# Mutating a nanobody against an Acidobacteriaceae N-acetyltransferase domain-containing protein

Target sequence: MMNNDPSQKLMGRFKIEREGQISYLAYEIDGHKSISLLHTKVAPALRSRGIATELAQMAFEYAKENHLKVEIICPFVYHFLNKHPEYKPLVRTSSAYNPAASTNSR

Starting nanobody: QVQLQESGGGLVQAGGSLRLSCAASGSSSSPDFMGWYRQAPGKQREFVAISGDDYTIYAGSVKGRFTISRDNAKNTVYLQMNSLEPEDTAVYYCNVYVDDEDYWGQGTQVTVSA

Predicted complex (target, then binder):
């Protein structure tokens, strides 16, 4: 017997298609309260063009517009948050972001 | 292509220390960031620490006790774990992000006895 209750979990991908290549950030929405950002895949032909950053931004803007708390699983999204601290309030506190750049030794 | 070699796990008493290492090879590019995740039995994998070019990020539960560092000449990331608690018991996974792709190590077991 299949358990097809869409109100339990919604799986999806934020996608960018360029030059015939698809890149994505996989997610899972649990109810209407949180979105888990699972992993990012950039098409190999499109590396170093900022596509992973665009995908993360799409995900956080979606979460903001839909009043979802973000749970970060994907390592790149932690990196992204360092560059875009304005999204910190959307992130669940158990995933606390705490930047500690130590480029100045004095 | 990219190969990760983890080491440094083991058994230690509470209050003790361990240092994990992860060396990345097989990439022509330097990693954008390197880090550590962990997974305890019956739990989901969780973030521990990430080191990028000019930043580090720690999970709240390890801040002040763990220190991440890198040797860029060796493409190696380290995790110095001090003041270990039984709750730190987990398999620790190295993560390396290079050329817009995540790579994961095989994991190394850390066990902290009371």
């Amino acid at each position: 017997m299949m358990n097809n209750d869409p109100s339990q979990k919604l799986m999806g991908r934020f996608k960018i298609e360029r030059e015939g290549q698809i890149s994505y950030l996989a997610y899972e929405i649990d109810g209407h309260k949180s979105i888990s950002l699972l992993h990012t895949k950039v098409a190999p032909a499109l590396r170093s063009r900022g596509i992973a950053t665009e995908l993360a931004q799409m995900a956080f803007e979606y979460a903001k517009e839909n009043h979802l708390k973000v749970e970060i699983i994907c390592p790149f999204v932690y990196h992204f948050l360092n560059k875009h601290p304005e999204y910190k309030p959307l992130v669940r506190t158990s995933s606390a972001y705490n930047p500690a750049a130590s480029t100045n030794s004095r | 292509q990219v190969q990760l070699q983890e080491s440094g796990g083991g058994l230690v008493q509470a209050g003790g220390s361990l240092r994990l290492s992860c060396a990345a090879s097989g990439s022509s590019s330097s990693p954008d960031f390197m880090g550590w995740y962990r997974q305890a039995p019956g739990k989901q994998r969780e973030f521990v620490a990430i080191s990028g070019d000019d930043y580090t990020i720690y999970a709240g539960s390890v801040k002040g006790r763990f220190t991440i560092s890198r040797d860029n000449a060796k493409n190696t990331v380290y995790l110095q774990m001090n003041s270990l608690e039984p709750e730190d018991t987990a398999v620790y996974y190295c993560n390396v992000y290079v050329d817009d792709e995540d790579y994961w190590g095989q994991g190394t077991q850390v066990t902290v006895s009371a």

The site centres on the target helix carrying P75, F76, Y78, H79 and N82, a largely aromatic surface covered by the nanobody's CDRs and framework. CDR3 also reaches the target loop around V42, R47 and S48.

Numbering is sequential along each chain and follows no antibody scheme. All structures are computed, and each verdict reflects a predicted interface rather than a measured affinity. Each candidate is built on and compared with the template, the best design so far.

## Candidate 1: D54V and D99Q

The pair is predicted to be deleterious. In the template, binder D54 (CDR2) grazes target K83, A101 and S102, and binder D99 (CDR3) grazes target R47. The candidate has no reliable pose, and such marginal contacts do not explain the loss.

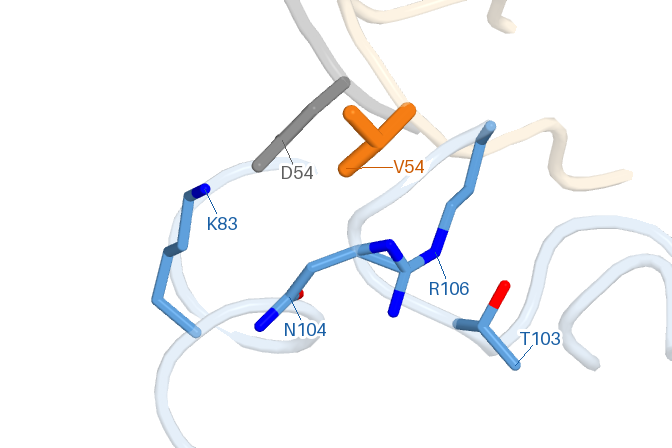
D54V near target K83, T103, N104 and R106, with the old side chain gray, the new one orange and target residues blue. Only one of the repeated predictions is pictured each time, with dashes for its possible hydrogen bonds; a bond that most other predictions lack is treated as absent in the text.

## Candidate 2: I57F

The modelled interaction gets much stronger, and I57F enters the template. In CDR2, isoleucine lies against target Y78 and Y97, whereas phenylalanine meets target Y78 and N82. The pose shifts, bringing binder I50 onto target H79. The broader, flat ring plausibly seats CDR2 better along the helix.

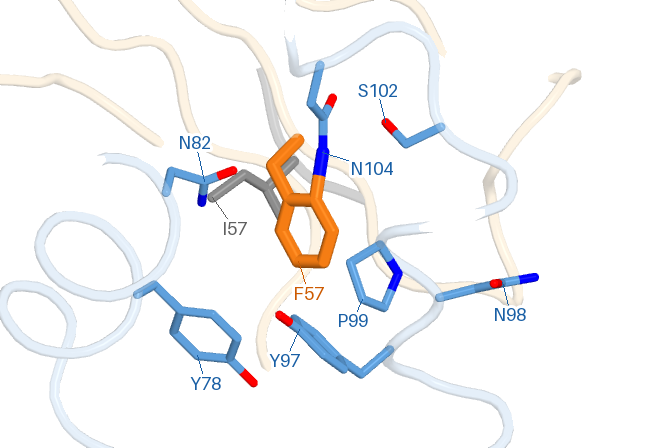
I57F with nearby target residues including Y78, N82 and Y97.

## Candidate 3: T56S and Y97F

Together these are expected to reduce affinity sharply. Binder position 56 (CDR2) has no persistent contact before or after, and binder position 97 (CDR3) stays against target F76. The contacts do not reveal why losing a methyl and a hydroxyl costs so much, or which matters more.

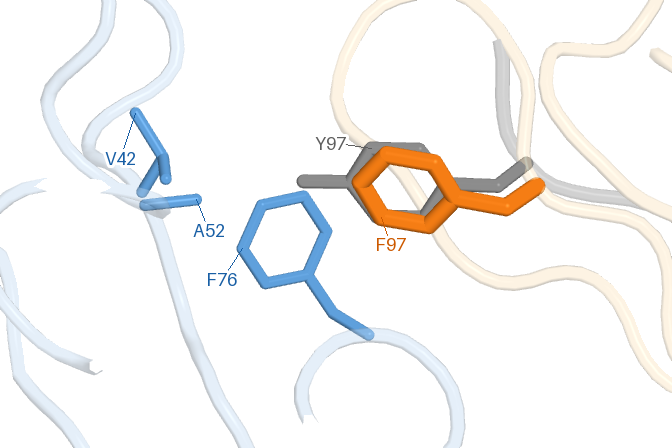
Binder Y97F beside target V42, A52 and F76.

## Candidate 4: D102L

The modelled interaction gets weaker. Aspartate and leucine at this CDR3 position both rest on target P75. A nonpolar side chain would seem to suit a proline ring, so the contact leaves the result unexplained.

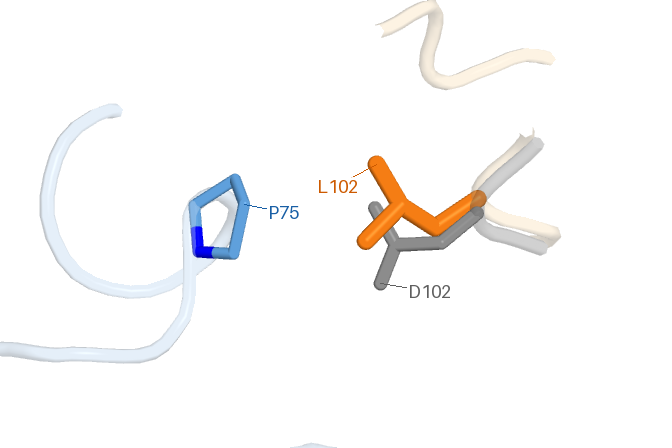
D102L beside target P75.

## Candidate 5: F33R

This mutation is predicted to be strongly deleterious. Binder F33 (CDR1) nestles among target P75, F76 and H79, and with arginine no dependable pose emerges. A flexible, charged side chain is probably hard to bury among these rings.

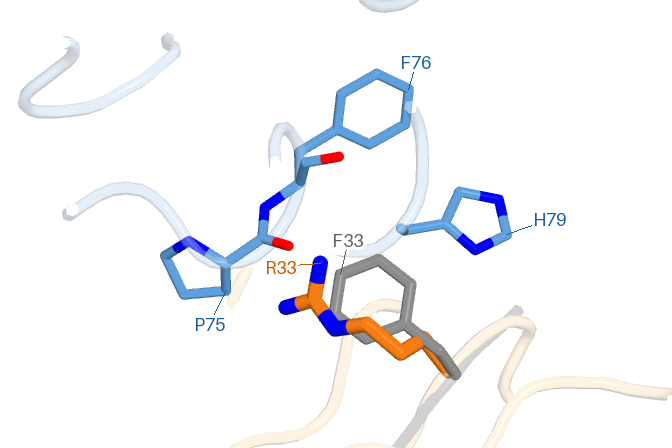
F33R laid onto the template's pose, with target P75, F76 and H79.

## Candidate 6: T56P

A large drop in affinity is expected, and the binder can no longer be placed with confidence. Binder T56 has no lasting contact to lose. Proline restricts the backbone and removes its amide hydrogen, so it may distort the turn that presents binder Y55 and F57.

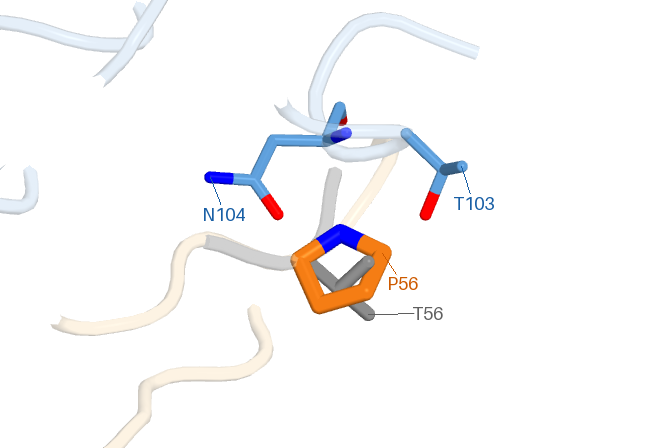
T56P laid onto the template's pose, near target T103 and N104.

## Candidate 7: F33S

Serine weakens the modelled interaction. It only brushes target P75, where phenylalanine covers P75, F76 and H79. In the shifted pose, binder Y37, I50 and D54 gain contacts with target I73, P75 and N82, respectively. However, binder I50 leaves H79, and binder Y55 loses its hydrogen bond to H79 and its packing with target K83. The ring at position 33 appears to help hold CDR2 in register.

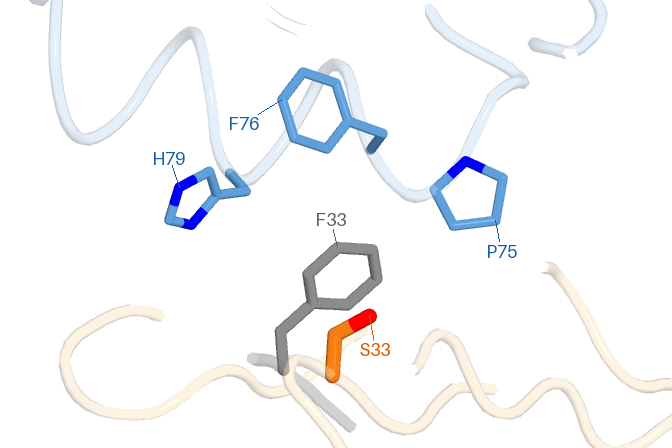
F33S beside target P75, F76 and H79.

## Candidate 8: Y97S

The mutation is expected to reduce affinity. Binder Y97 leans on target F76, while serine finds no stable partner. As the pose moves, binder Y37 gains target Y78 and binder F57 loses target N82. Serine is probably too short to reach this surface.

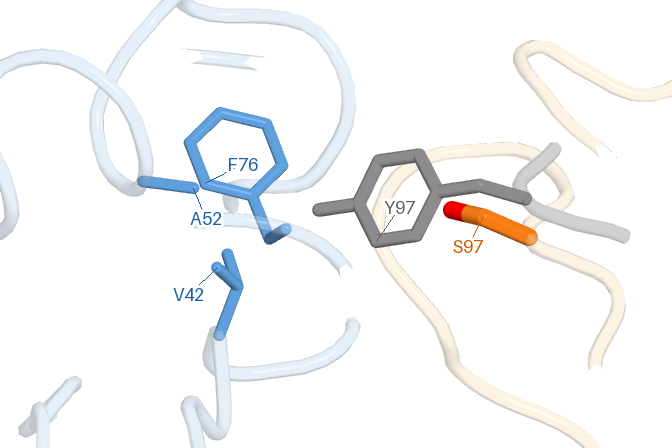
Binder Y97S with target V42, A52 and F76.

## Candidate 9: D54T

This change is predicted to be neutral, and the template keeps D54. The aspartate now forms a salt bridge with target K83, which threonine hardly reaches. The bridge seems to contribute little, as is common for ion pairs exposed to water.

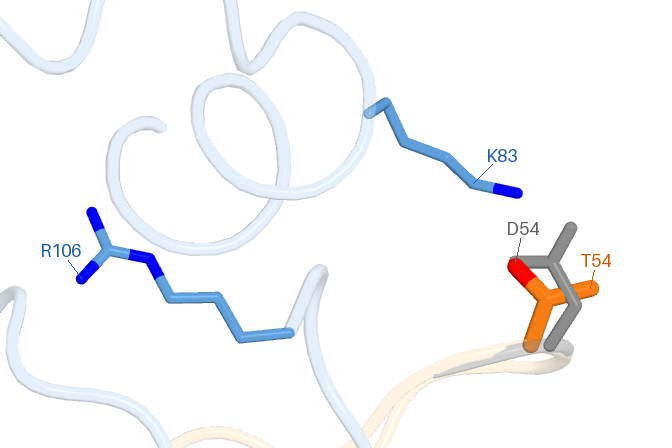
D54T near target K83 and R106.

## Candidate 10: Y97W

Tryptophan is expected to enhance affinity and joins I57F in the template. It keeps tyrosine's contact with target F76 and adds target T40. The larger indole likely fills this space more completely, consistent with the loss on shrinking to serine.

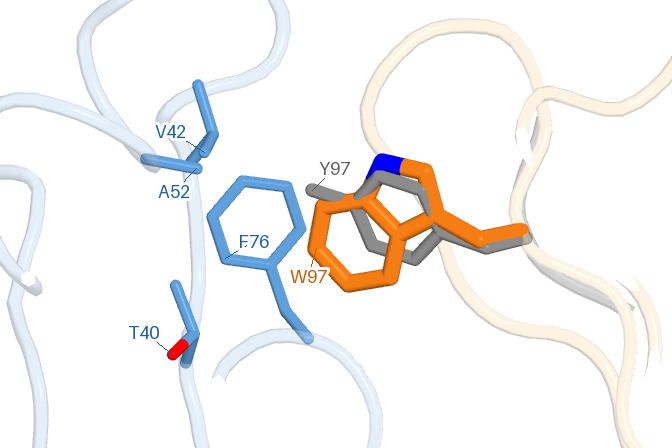
Binder Y97W among target T40, V42, A52 and F76.

## Candidate 11: D54F and T56I

The modelled interaction gets much weaker. Binder position 54 trades its salt bridge to target K83 for a glancing touch on target S102, and position 56 loses a faint contact with target N82. The pose shifts, separating binder I50 from target H79 and binder Y55 from K83. Either mutation could be unsettling CDR2.

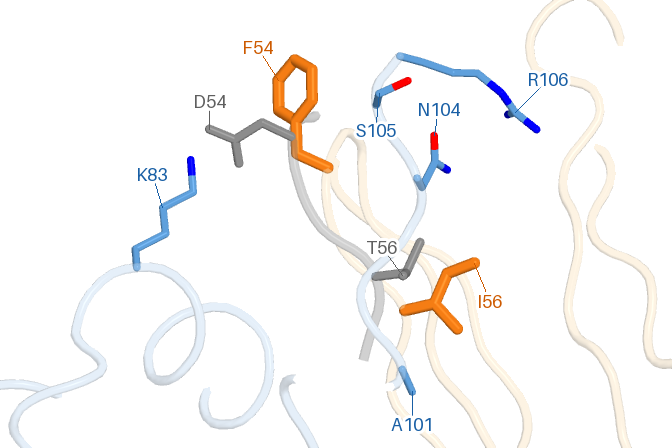
T56I and D54F near target K83, A101, N104, S105 and R106.

## Candidate 12: D54N

Predicted affinity is essentially unchanged, so the template stands. Asparagine replaces the salt bridge to target K83 with a hydrogen bond, and binder I50 slips off target Y78 as the pose adjusts. As with threonine, a small polar residue seems sufficient.

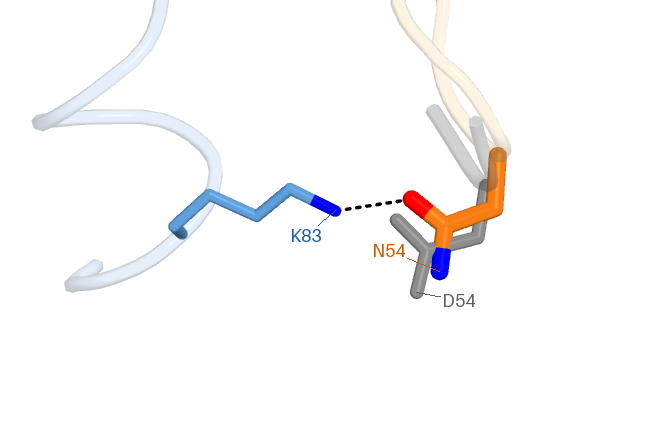
D54N beside target K83.

## Candidate 13: D32V and D102L

The pair is predicted to be beneficial, and both mutations pass into the template. Binder D32 (CDR1) and D102 only skim target H79 and P75, respectively, whereas valine and leucine sit against them. Nonpolar groups plausibly cover these rings at less cost than carboxylates, which must shed water. D102L alone is unfavorable in candidate 4, which hints at D32V, but the template differs and D32V is never tested alone.

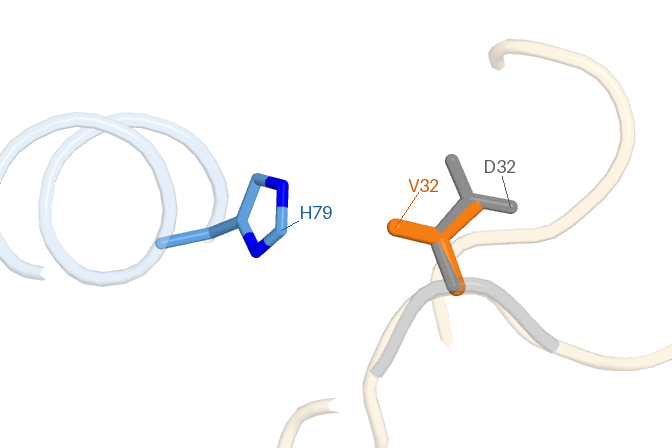
D32V beside target H79.

## Candidate 14: D99E

The modelled interaction holds about level, and the mutation is not kept. Although the pose shifts, either acid makes only fleeting contact with target R47. The extra methylene yields no salt bridge.

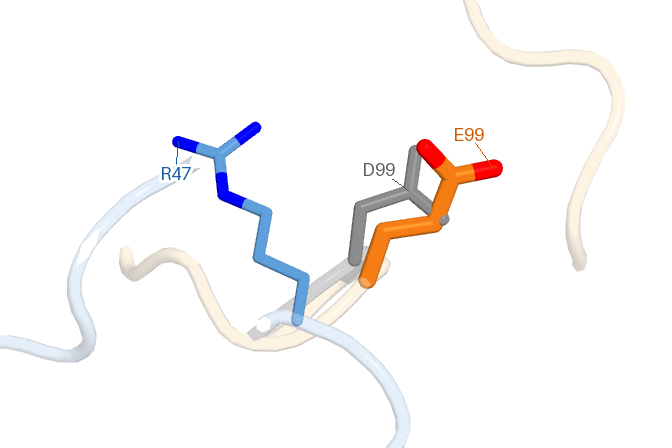
D99E near target R47.

## Candidate 15: Y55R

Arginine is expected to reduce affinity greatly. Binder Y55 hydrogen-bonds to target H79 and lies across H79, N82 and K83, of which arginine retains only N82. Binder F57 gains target L81, but binder D54 loses its bridge to K83. Losing the phenol's contacts and placing a positive charge near lysine may both contribute.

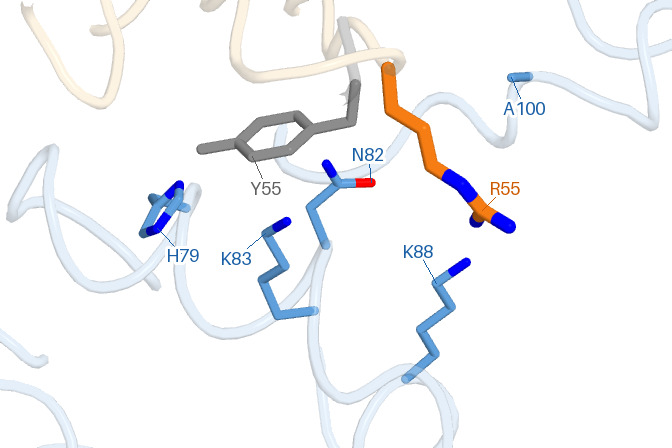
Y55R with target H79, N82, K83, K88 and A100.

## Candidate 16: D54W and F57H

This combination is predicted to be highly deleterious and gives no trustworthy pose. It replaces both the acid paired with target K83 and the ring resting on target Y78 and N82. Histidine's polarity, tryptophan's bulk or both could be responsible.

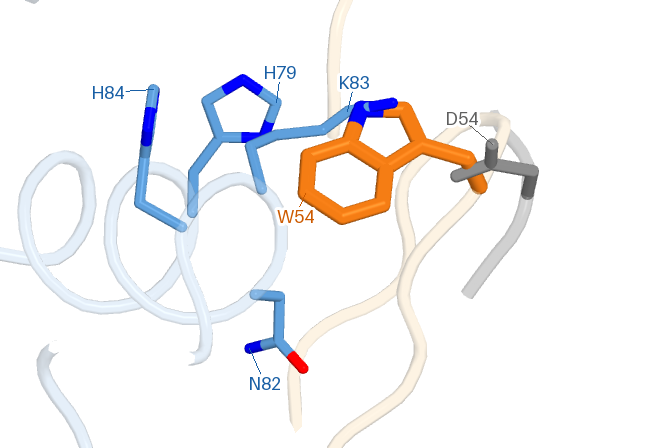
D54W laid onto the template's pose, with target H79, N82, K83 and H84.

## Candidate 17: N95S and D100E

These CDR3 mutations make the modelled interaction far weaker. Serine gives up most of asparagine's contact with target P75. Glutamate still lies along target V42 and R47 and also presses on S48, but the hydrogen bond moves from the backbone of target S48 to that of G50. Binder W97 loses target T40. CDR3 may depend on precise side-chain lengths, though the two effects cannot be separated.

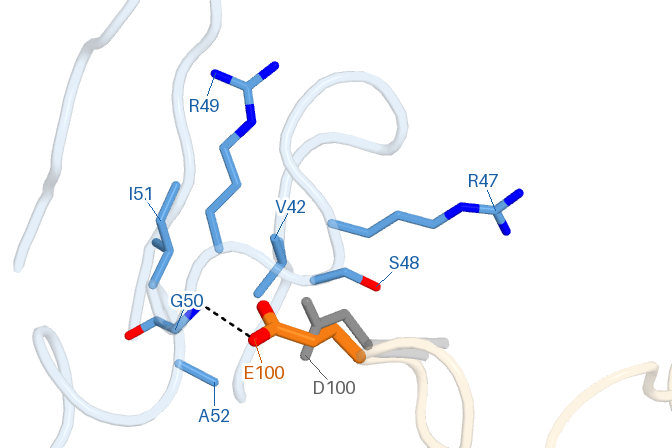
D100E with target residues including V42, R47, S48 and G50.

## Candidate 18: I50R

Affinity is expected to fall steeply, and the pose becomes uncertain. Binder I50 (CDR2) sits against target Y78 and H79. Arginine probably brings too much length and charge for this central position.

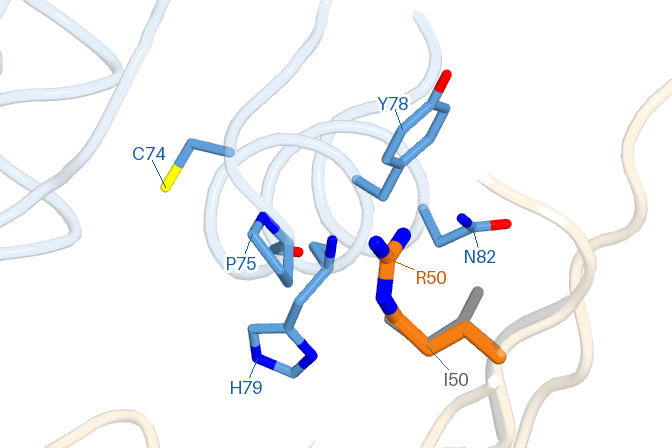
I50R laid onto the template's pose, with target C74, P75, Y78, H79 and N82.

## Candidate 19: F33L and D54W

The predicted effect is strongly deleterious, and the binder adopts a different pose. Leucine contacts target P75 and Y78, giving up phenylalanine's hold on F76 and H79. Tryptophan abandons target K83, hydrogen-bonds to Y78 and lies against Y78, L81, K88 and V91. These new contacts apparently cannot replace the original arrangement, and neither mutation can be blamed alone.

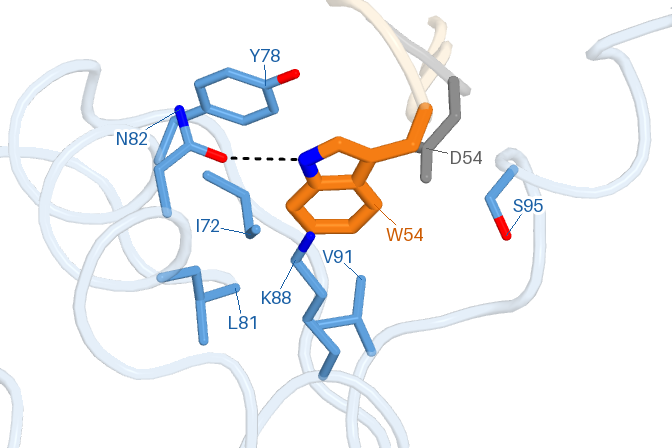
D54W with the template laid onto the new pose, near target residues including Y78, L81, K88 and V91.

## The final design

The best design is candidate 13, carrying D32V, I57F, Y97W and D102L. Its modelled interaction is much stronger than the starting nanobody's, and its interface is predicted with confidence.

Final sequence: QVQLQESGGGLVQAGGSLRLSCAASGSSSSPVFMGWYRQAPGKQREFVAISGDDYTFYAGSVKGRFTISRDNAKNTVYLQMNSLEPEDTAVYYCNVWVDDELYWGQGTQVTVSA

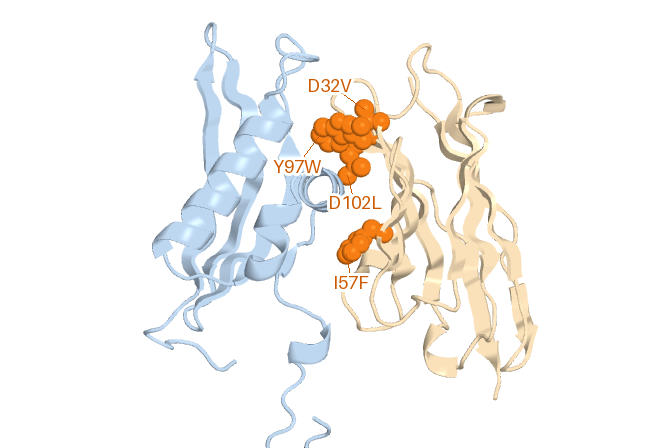
The final complex, with the target pale blue, the binder pale orange and side chains that differ from the start as orange spheres.

## What this target wants from a binder

The predictions favor aromatic and nonpolar cover for the target helix. Binder F33 sits among target P75, F76 and H79, binder I50 spans Y78 and H79, and binder Y55 both packs with and hydrogen-bonds to H79. The individually supported gains come from larger side chains with rings: phenylalanine at 57, against target Y78 and N82, and tryptophan at 97, against target T40, A52 and F76. Binder V32 and L102 are supported only as a pair.

Binder framework residues Y37, F47 and W104 complete the cover of target P75 and Y78, with Y37 also bonding to the backbone of target I73. Binder D53 and E101 form salt bridges with target K83 and R47, respectively. None of these positions is tested by mutation.

At binder position 54, aspartate, threonine and asparagine fare alike, as does either acid at 99. The predictions disfavor arginine at 33, 50 or 55, serine at 33 or 97, and proline at 56. Hydrophobic residues at 54, other replacements for T56, and changes to N95 and D100 also warrant caution, although that evidence comes only from paired mutations.